The target is a bacterial DUF5615 domain-containing protein.

Target sequence: MAAAARFYLDENMPVAVADQLRRRGIEAVTARDVGTLGDTDETHLRRATEMGYILCTHDADFVALATEGMEHTGIVFGQQDQHGIGEWVKGLELIHTVYTAEEMLNNVEYL

Starting minibinder: SLDALSPREKARLRKTARQMAMSLGFIKSEHKRRMHGSPEALRIEDELEAMIQTMAALVDAAA

All structures and changes in binding described here come from computation, not measurement.

The first mutant carries R18V, in the binder's first helix. R18 lies against target V98 and Y99 and forms a salt bridge with target E103. The predicted loss is large, and the starting design remains the running best. No reliable bound arrangement emerges, probably because valine has neither arginine's reach nor its charge.

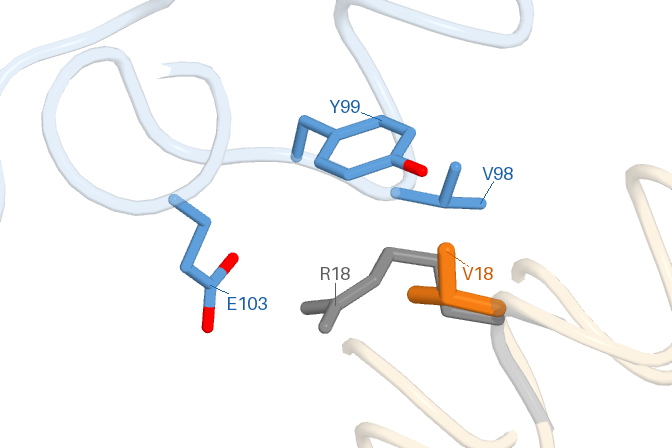
R18V laid onto the earlier pose, with the old side chain gray, the new one orange and target V98, Y99 and E103 blue. Throughout, dashed lines are the polar contacts of just the one model drawn; the text follows the consensus of the predictions, so the two can differ.

M22I changes a first-helix methionine that contacts target L94, I95, V98, Y99 and E109. The modelled interaction gets much weaker, and the edit is dropped. The binder cannot be placed with confidence. Isoleucine is also hydrophobic, but it branches near the backbone and may not fit where flexible methionine does.

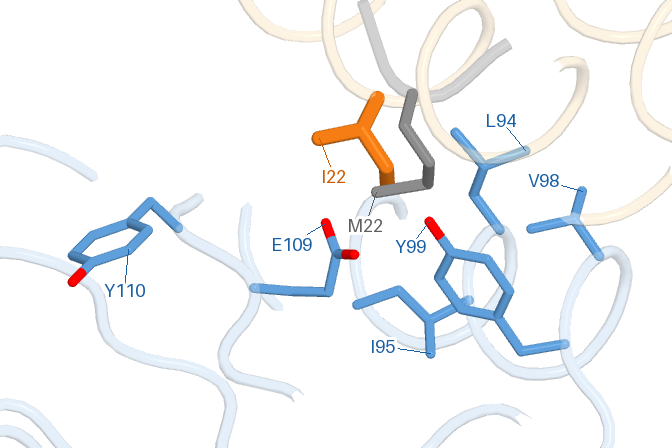
M22I with target L94, I95, V98, Y99, E109 and Y110.

Further along that helix, S29N replaces a serine hydrogen-bonded to target E87. The predicted effect is positive, making this mutant the running best. Asparagine keeps the bond and also rests against E87, while binder M22 loses contact with target V98. The longer polar side chain may meet the glutamate more fully in this setting.

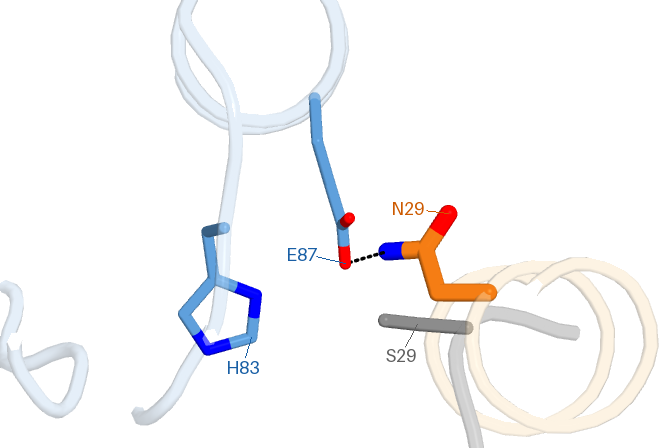
S29N beside target H83 and E87.

R18F puts an aromatic ring in place of the arginine that touches target V98, Y99 and E103. A large predicted loss follows, so R18 stays. The mutant has no dependable pose, suggesting that hydrophobic bulk cannot substitute for the salt bridge.

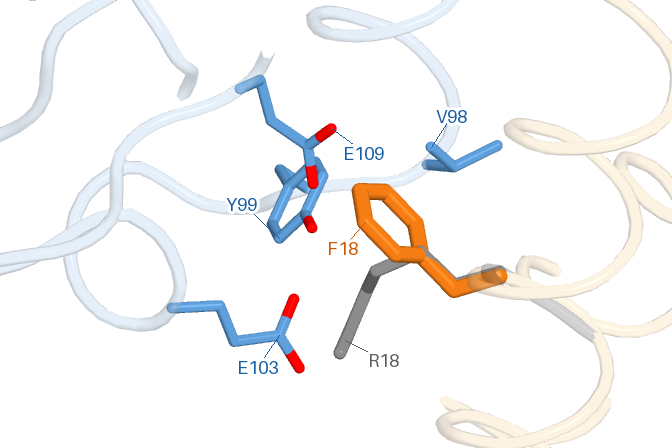
R18F laid onto the earlier pose, with target V98, Y99, E103 and E109.

R14L removes the other first-helix arginine paired with target E103. The predicted effect is strongly negative, and R14 is retained. The binding geometry becomes uncertain, which suggests that binder R18 alone does not anchor this region sufficiently.

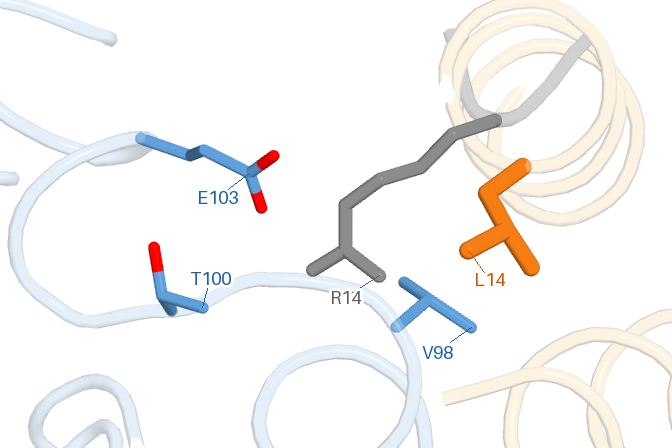
R14L near target V98, T100 and E103.

In the second helix, D60Q changes an aspartate with no consistent target contact. The modelled interaction gets stronger, and the edit joins S29N in the running best. Q60 lies against target T97, and binder F26 now reaches target L111. A longer, neutral side chain probably approaches the threonine more easily.

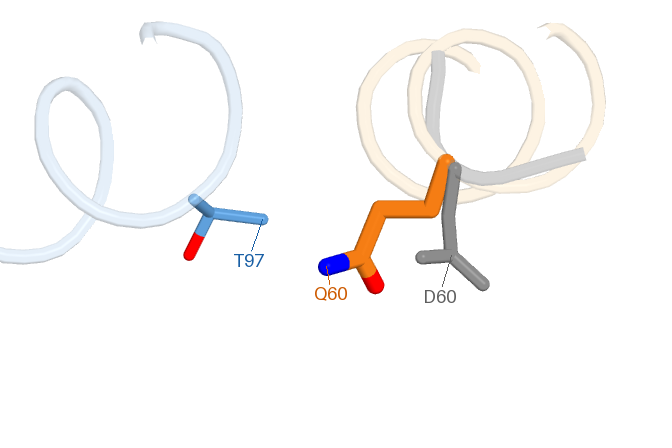
D60Q with target T97.

N29V replaces the asparagine that touches and hydrogen-bonds to target E87. The result is a predicted loss, and N29 stays. Valine only grazes target H83 and E87. Unlike serine or asparagine, its side chain cannot donate a hydrogen bond, a likely drawback beside a carboxylate.

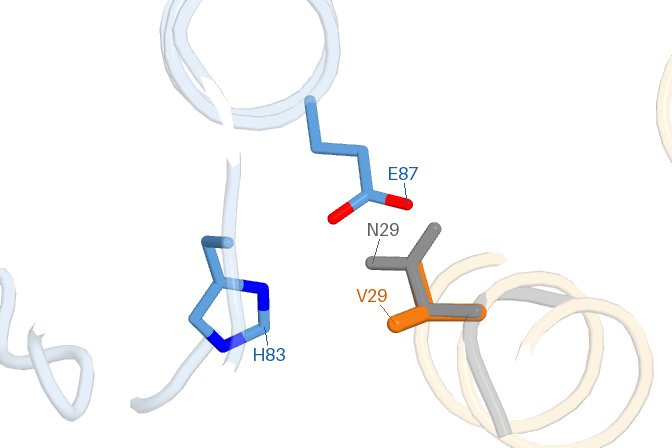
N29V beside target H83 and E87.

M22Q introduces an amide where methionine now contacts target L94, I95, Y99 and E109. The modelled interaction weakens, and the edit is set aside. The binder shifts, with Q22 touching target V98 and Y99 and hydrogen-bonding to target E103 and the V98 backbone. Binder R18 and A21 gain contacts with V98, and binder K28 bonds to the target Y110 backbone. However, binder R14, R18 and F26 lose their contacts with target E103, Y99 and L111, respectively. The new bonds apparently do not repay these losses and the departure from target L94 and I95.

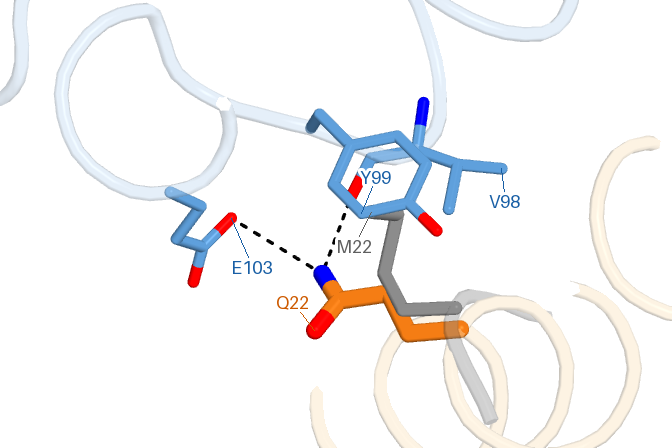
M22Q with target V98, Y99 and E103, the old binder laid onto the new pose.

F26R exchanges a first-helix phenylalanine resting on target L111 for arginine. There is a predicted gain, and the running best takes on the edit. R26 still touches L111 and adds a salt bridge to target E109 and a hydrogen bond to the target Y110 backbone. Binder A21 gains contact with target L94, while binder M22 loses target Y99. Arginine likely suits this site because its long stem preserves packing while its charged tip finds polar partners.

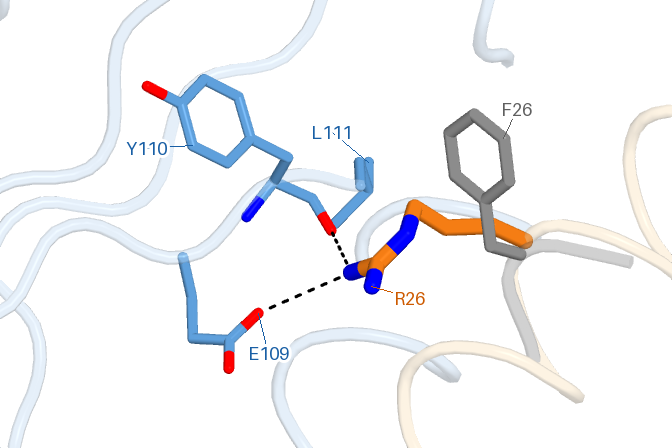
F26R with target E109, Y110 and L111.

R18L substitutes leucine for the arginine spanning target V98, Y99 and E103. The modelled interaction becomes far weaker, leaving the running best unchanged. No convincing complex forms in the prediction. Valine, phenylalanine and leucine differ in shape yet fare alike, pointing to a need for arginine's charge and reach.

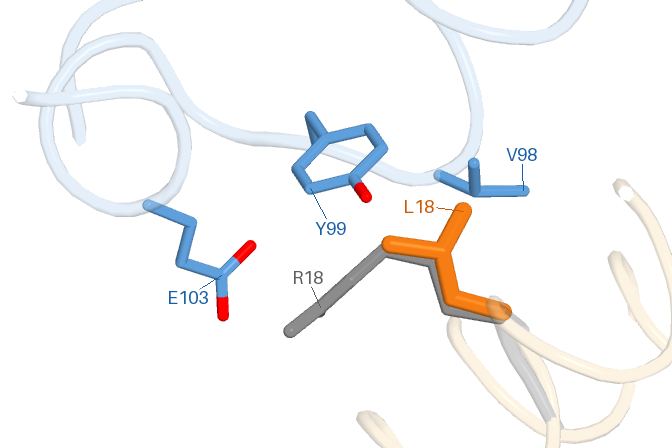
R18L laid onto the earlier pose, with target V98, Y99 and E103.

A56N enlarges a second-helix alanine that only brushes target L94, T97 and V98. The predicted effect is strongly negative, and alanine is kept. The binder's placement is no longer reliable. There may be too little room for an amide here, or no partner for it on this largely nonpolar surface.

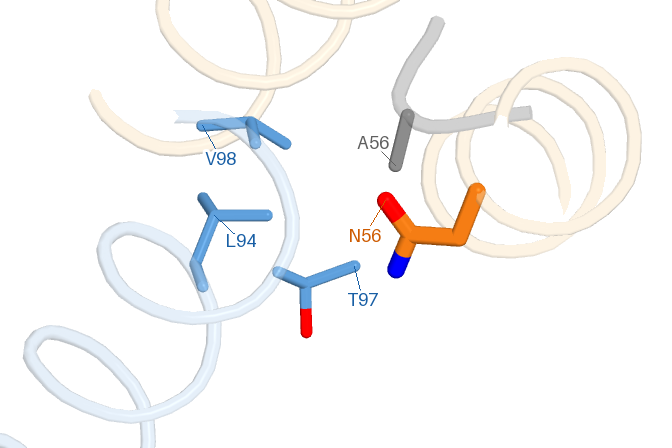
A56N facing target L94, T97 and V98.

N29S restores the original serine, replacing an asparagine that now touches target E87 without a steady hydrogen bond. Predicted binding is essentially unchanged, and the running best keeps N29. Serine makes only glancing contact with target H83 and E87, and binder R33 loses its salt bridge to E87. These contacts do not explain the tie; asparagine's earlier advantage may depend on the surrounding sequence.

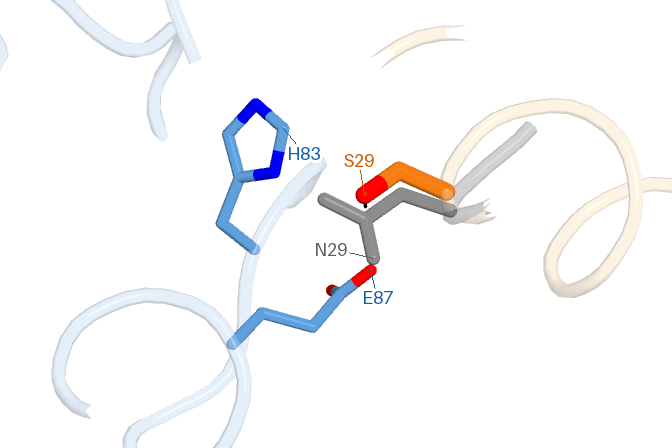
N29S beside target H83 and E87.

G25F adds a ring at a first-helix glycine that has no stable contact with the target. The predicted effect is positive, and the edit is carried forward. F25 lies across target E87, K90, G91 and L94. Binder R18 gains a hydrogen bond to the target V98 backbone, and binder N29 regains its bond to E87. The ring probably fills space over G91, where the target helix has no side chain.

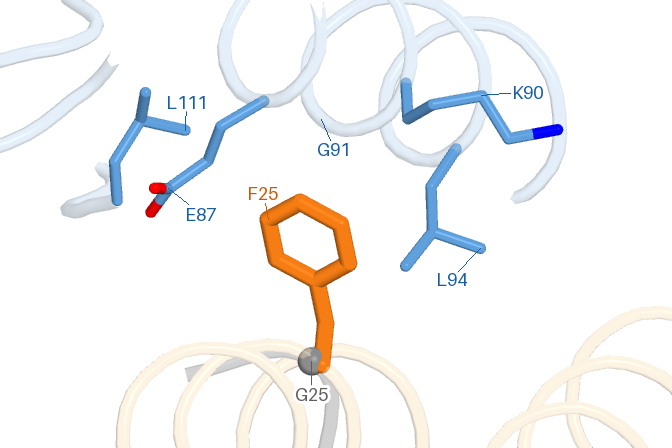
G25F with target E87, K90, G91, L94 and L111.

I52F alters a second-helix isoleucine in contact with target L94. The modelled interaction holds about level, so I52 remains. Phenylalanine also touches L94, but binder A21 no longer does. Target K90 gains a salt bridge with binder E49 while coming close to the like-charged binder K28. These changes may offset one another.

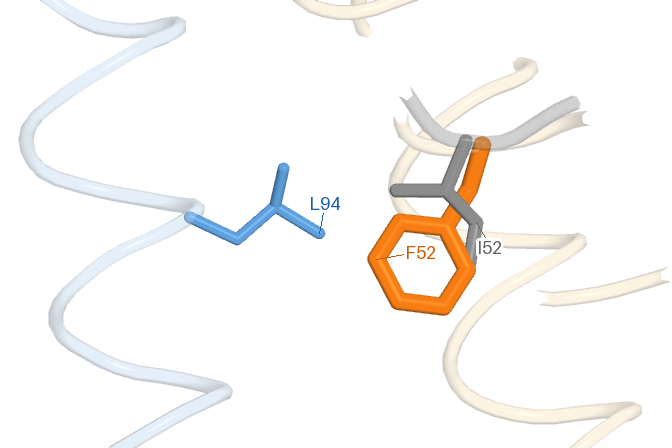
I52F against target L94.

F25K swaps the ring covering target E87, K90, G91 and L94 for lysine. This brings a predicted loss, and F25 stays. Of those contacts, lysine retains only L94, though it bonds to the target Y110 backbone. Binder R26 loses its contacts with target Y110 and L111, and binder R18 its bond to the target V98 backbone. A slender, charged chain probably covers the helix poorly and may compete with R26.

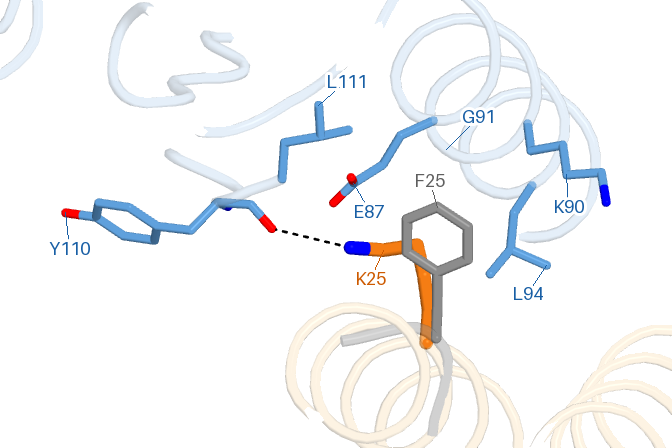
F25K with target E87, K90, G91, L94, Y110 and L111.

F25Y adds a hydroxyl to the same ring over target E87, K90, G91 and L94. The predicted effect is roughly neutral, and the running best retains phenylalanine. Tyrosine preserves the packing and hydrogen-bonds to the backbone of target E87 and G91, while binder R18 loses its bond to the target V98 backbone. The shared ring seems to supply most of the benefit.

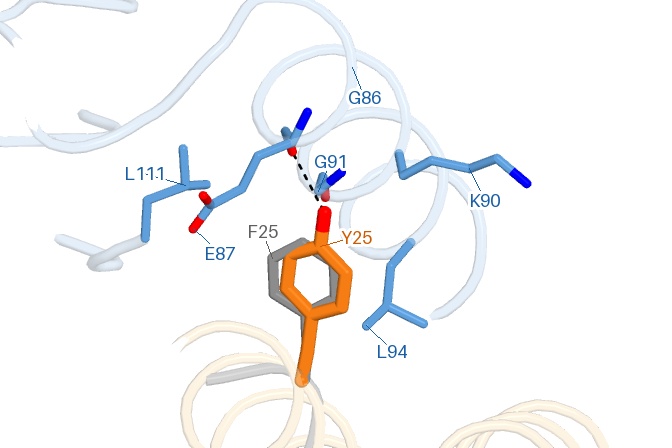
F25Y with target G86, E87, K90, G91, L94 and L111.

A21L lengthens a first-helix alanine that sits against target L94. The modelled interaction gets weaker, and the edit is not kept. Leucine reaches target L94 and V98, and binder R14 gains a hydrogen bond to the V98 backbone. Binder R18 and Q60, however, lose their bonds to the backbone of target V98 and T97, respectively. The extra bulk may disturb the close fit of neighbouring residues.

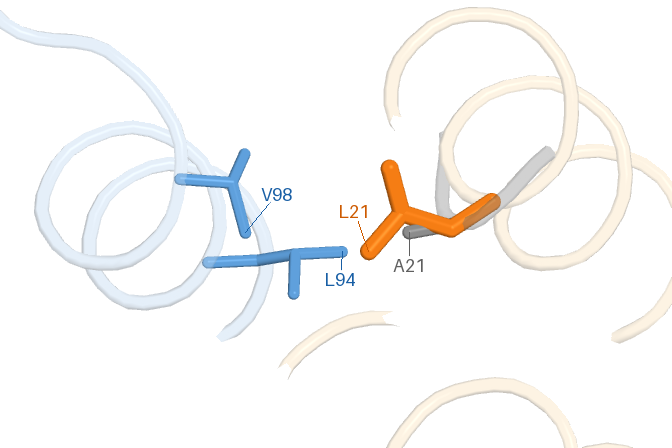
A21L against target L94 and V98.

The best design overall carries G25F/F26R/S29N/D60Q. It shows a large predicted gain over the start, and its interface is modelled with confidence.

Final sequence: SLDALSPREKARLRKTARQMAMSLFRIKNEHKRRMHGSPEALRIEDELEAMIQTMAALVQAAA

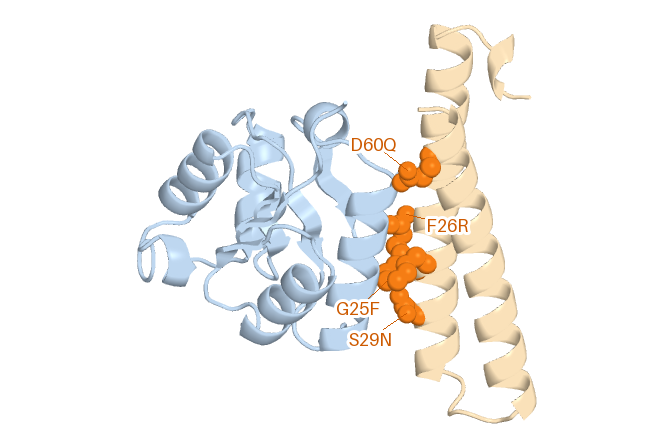
The whole final complex, with the target pale blue, the binder pale orange and the side chains that differ from the start as orange spheres.

The predictions favor a binder that covers the target's hydrophobic helical patch at L94, I95 and V98 and engages the glutamates around it. On the binder, this means flexible, nonpolar methionine at 22 and an aromatic ring, phenylalanine or tyrosine, at 25. Binder V59 and either isoleucine or phenylalanine at 52 complete the packing. Arginines are favored at binder positions 14 and 18, facing target E103, and at 26, facing target E109. A small hydrogen-bond donor at binder position 29 suits target E87, which also pairs with binder R33, and glutamine at 60 suits target T97 better than aspartate does.

The predictions argue against hydrophobic replacements for binder R14 or R18, isoleucine or glutamine at 22, lysine in place of the ring at 25, and valine at 29. They also favor keeping binder positions 21 and 56 small, since alanine is preferred to the larger residue tried at each.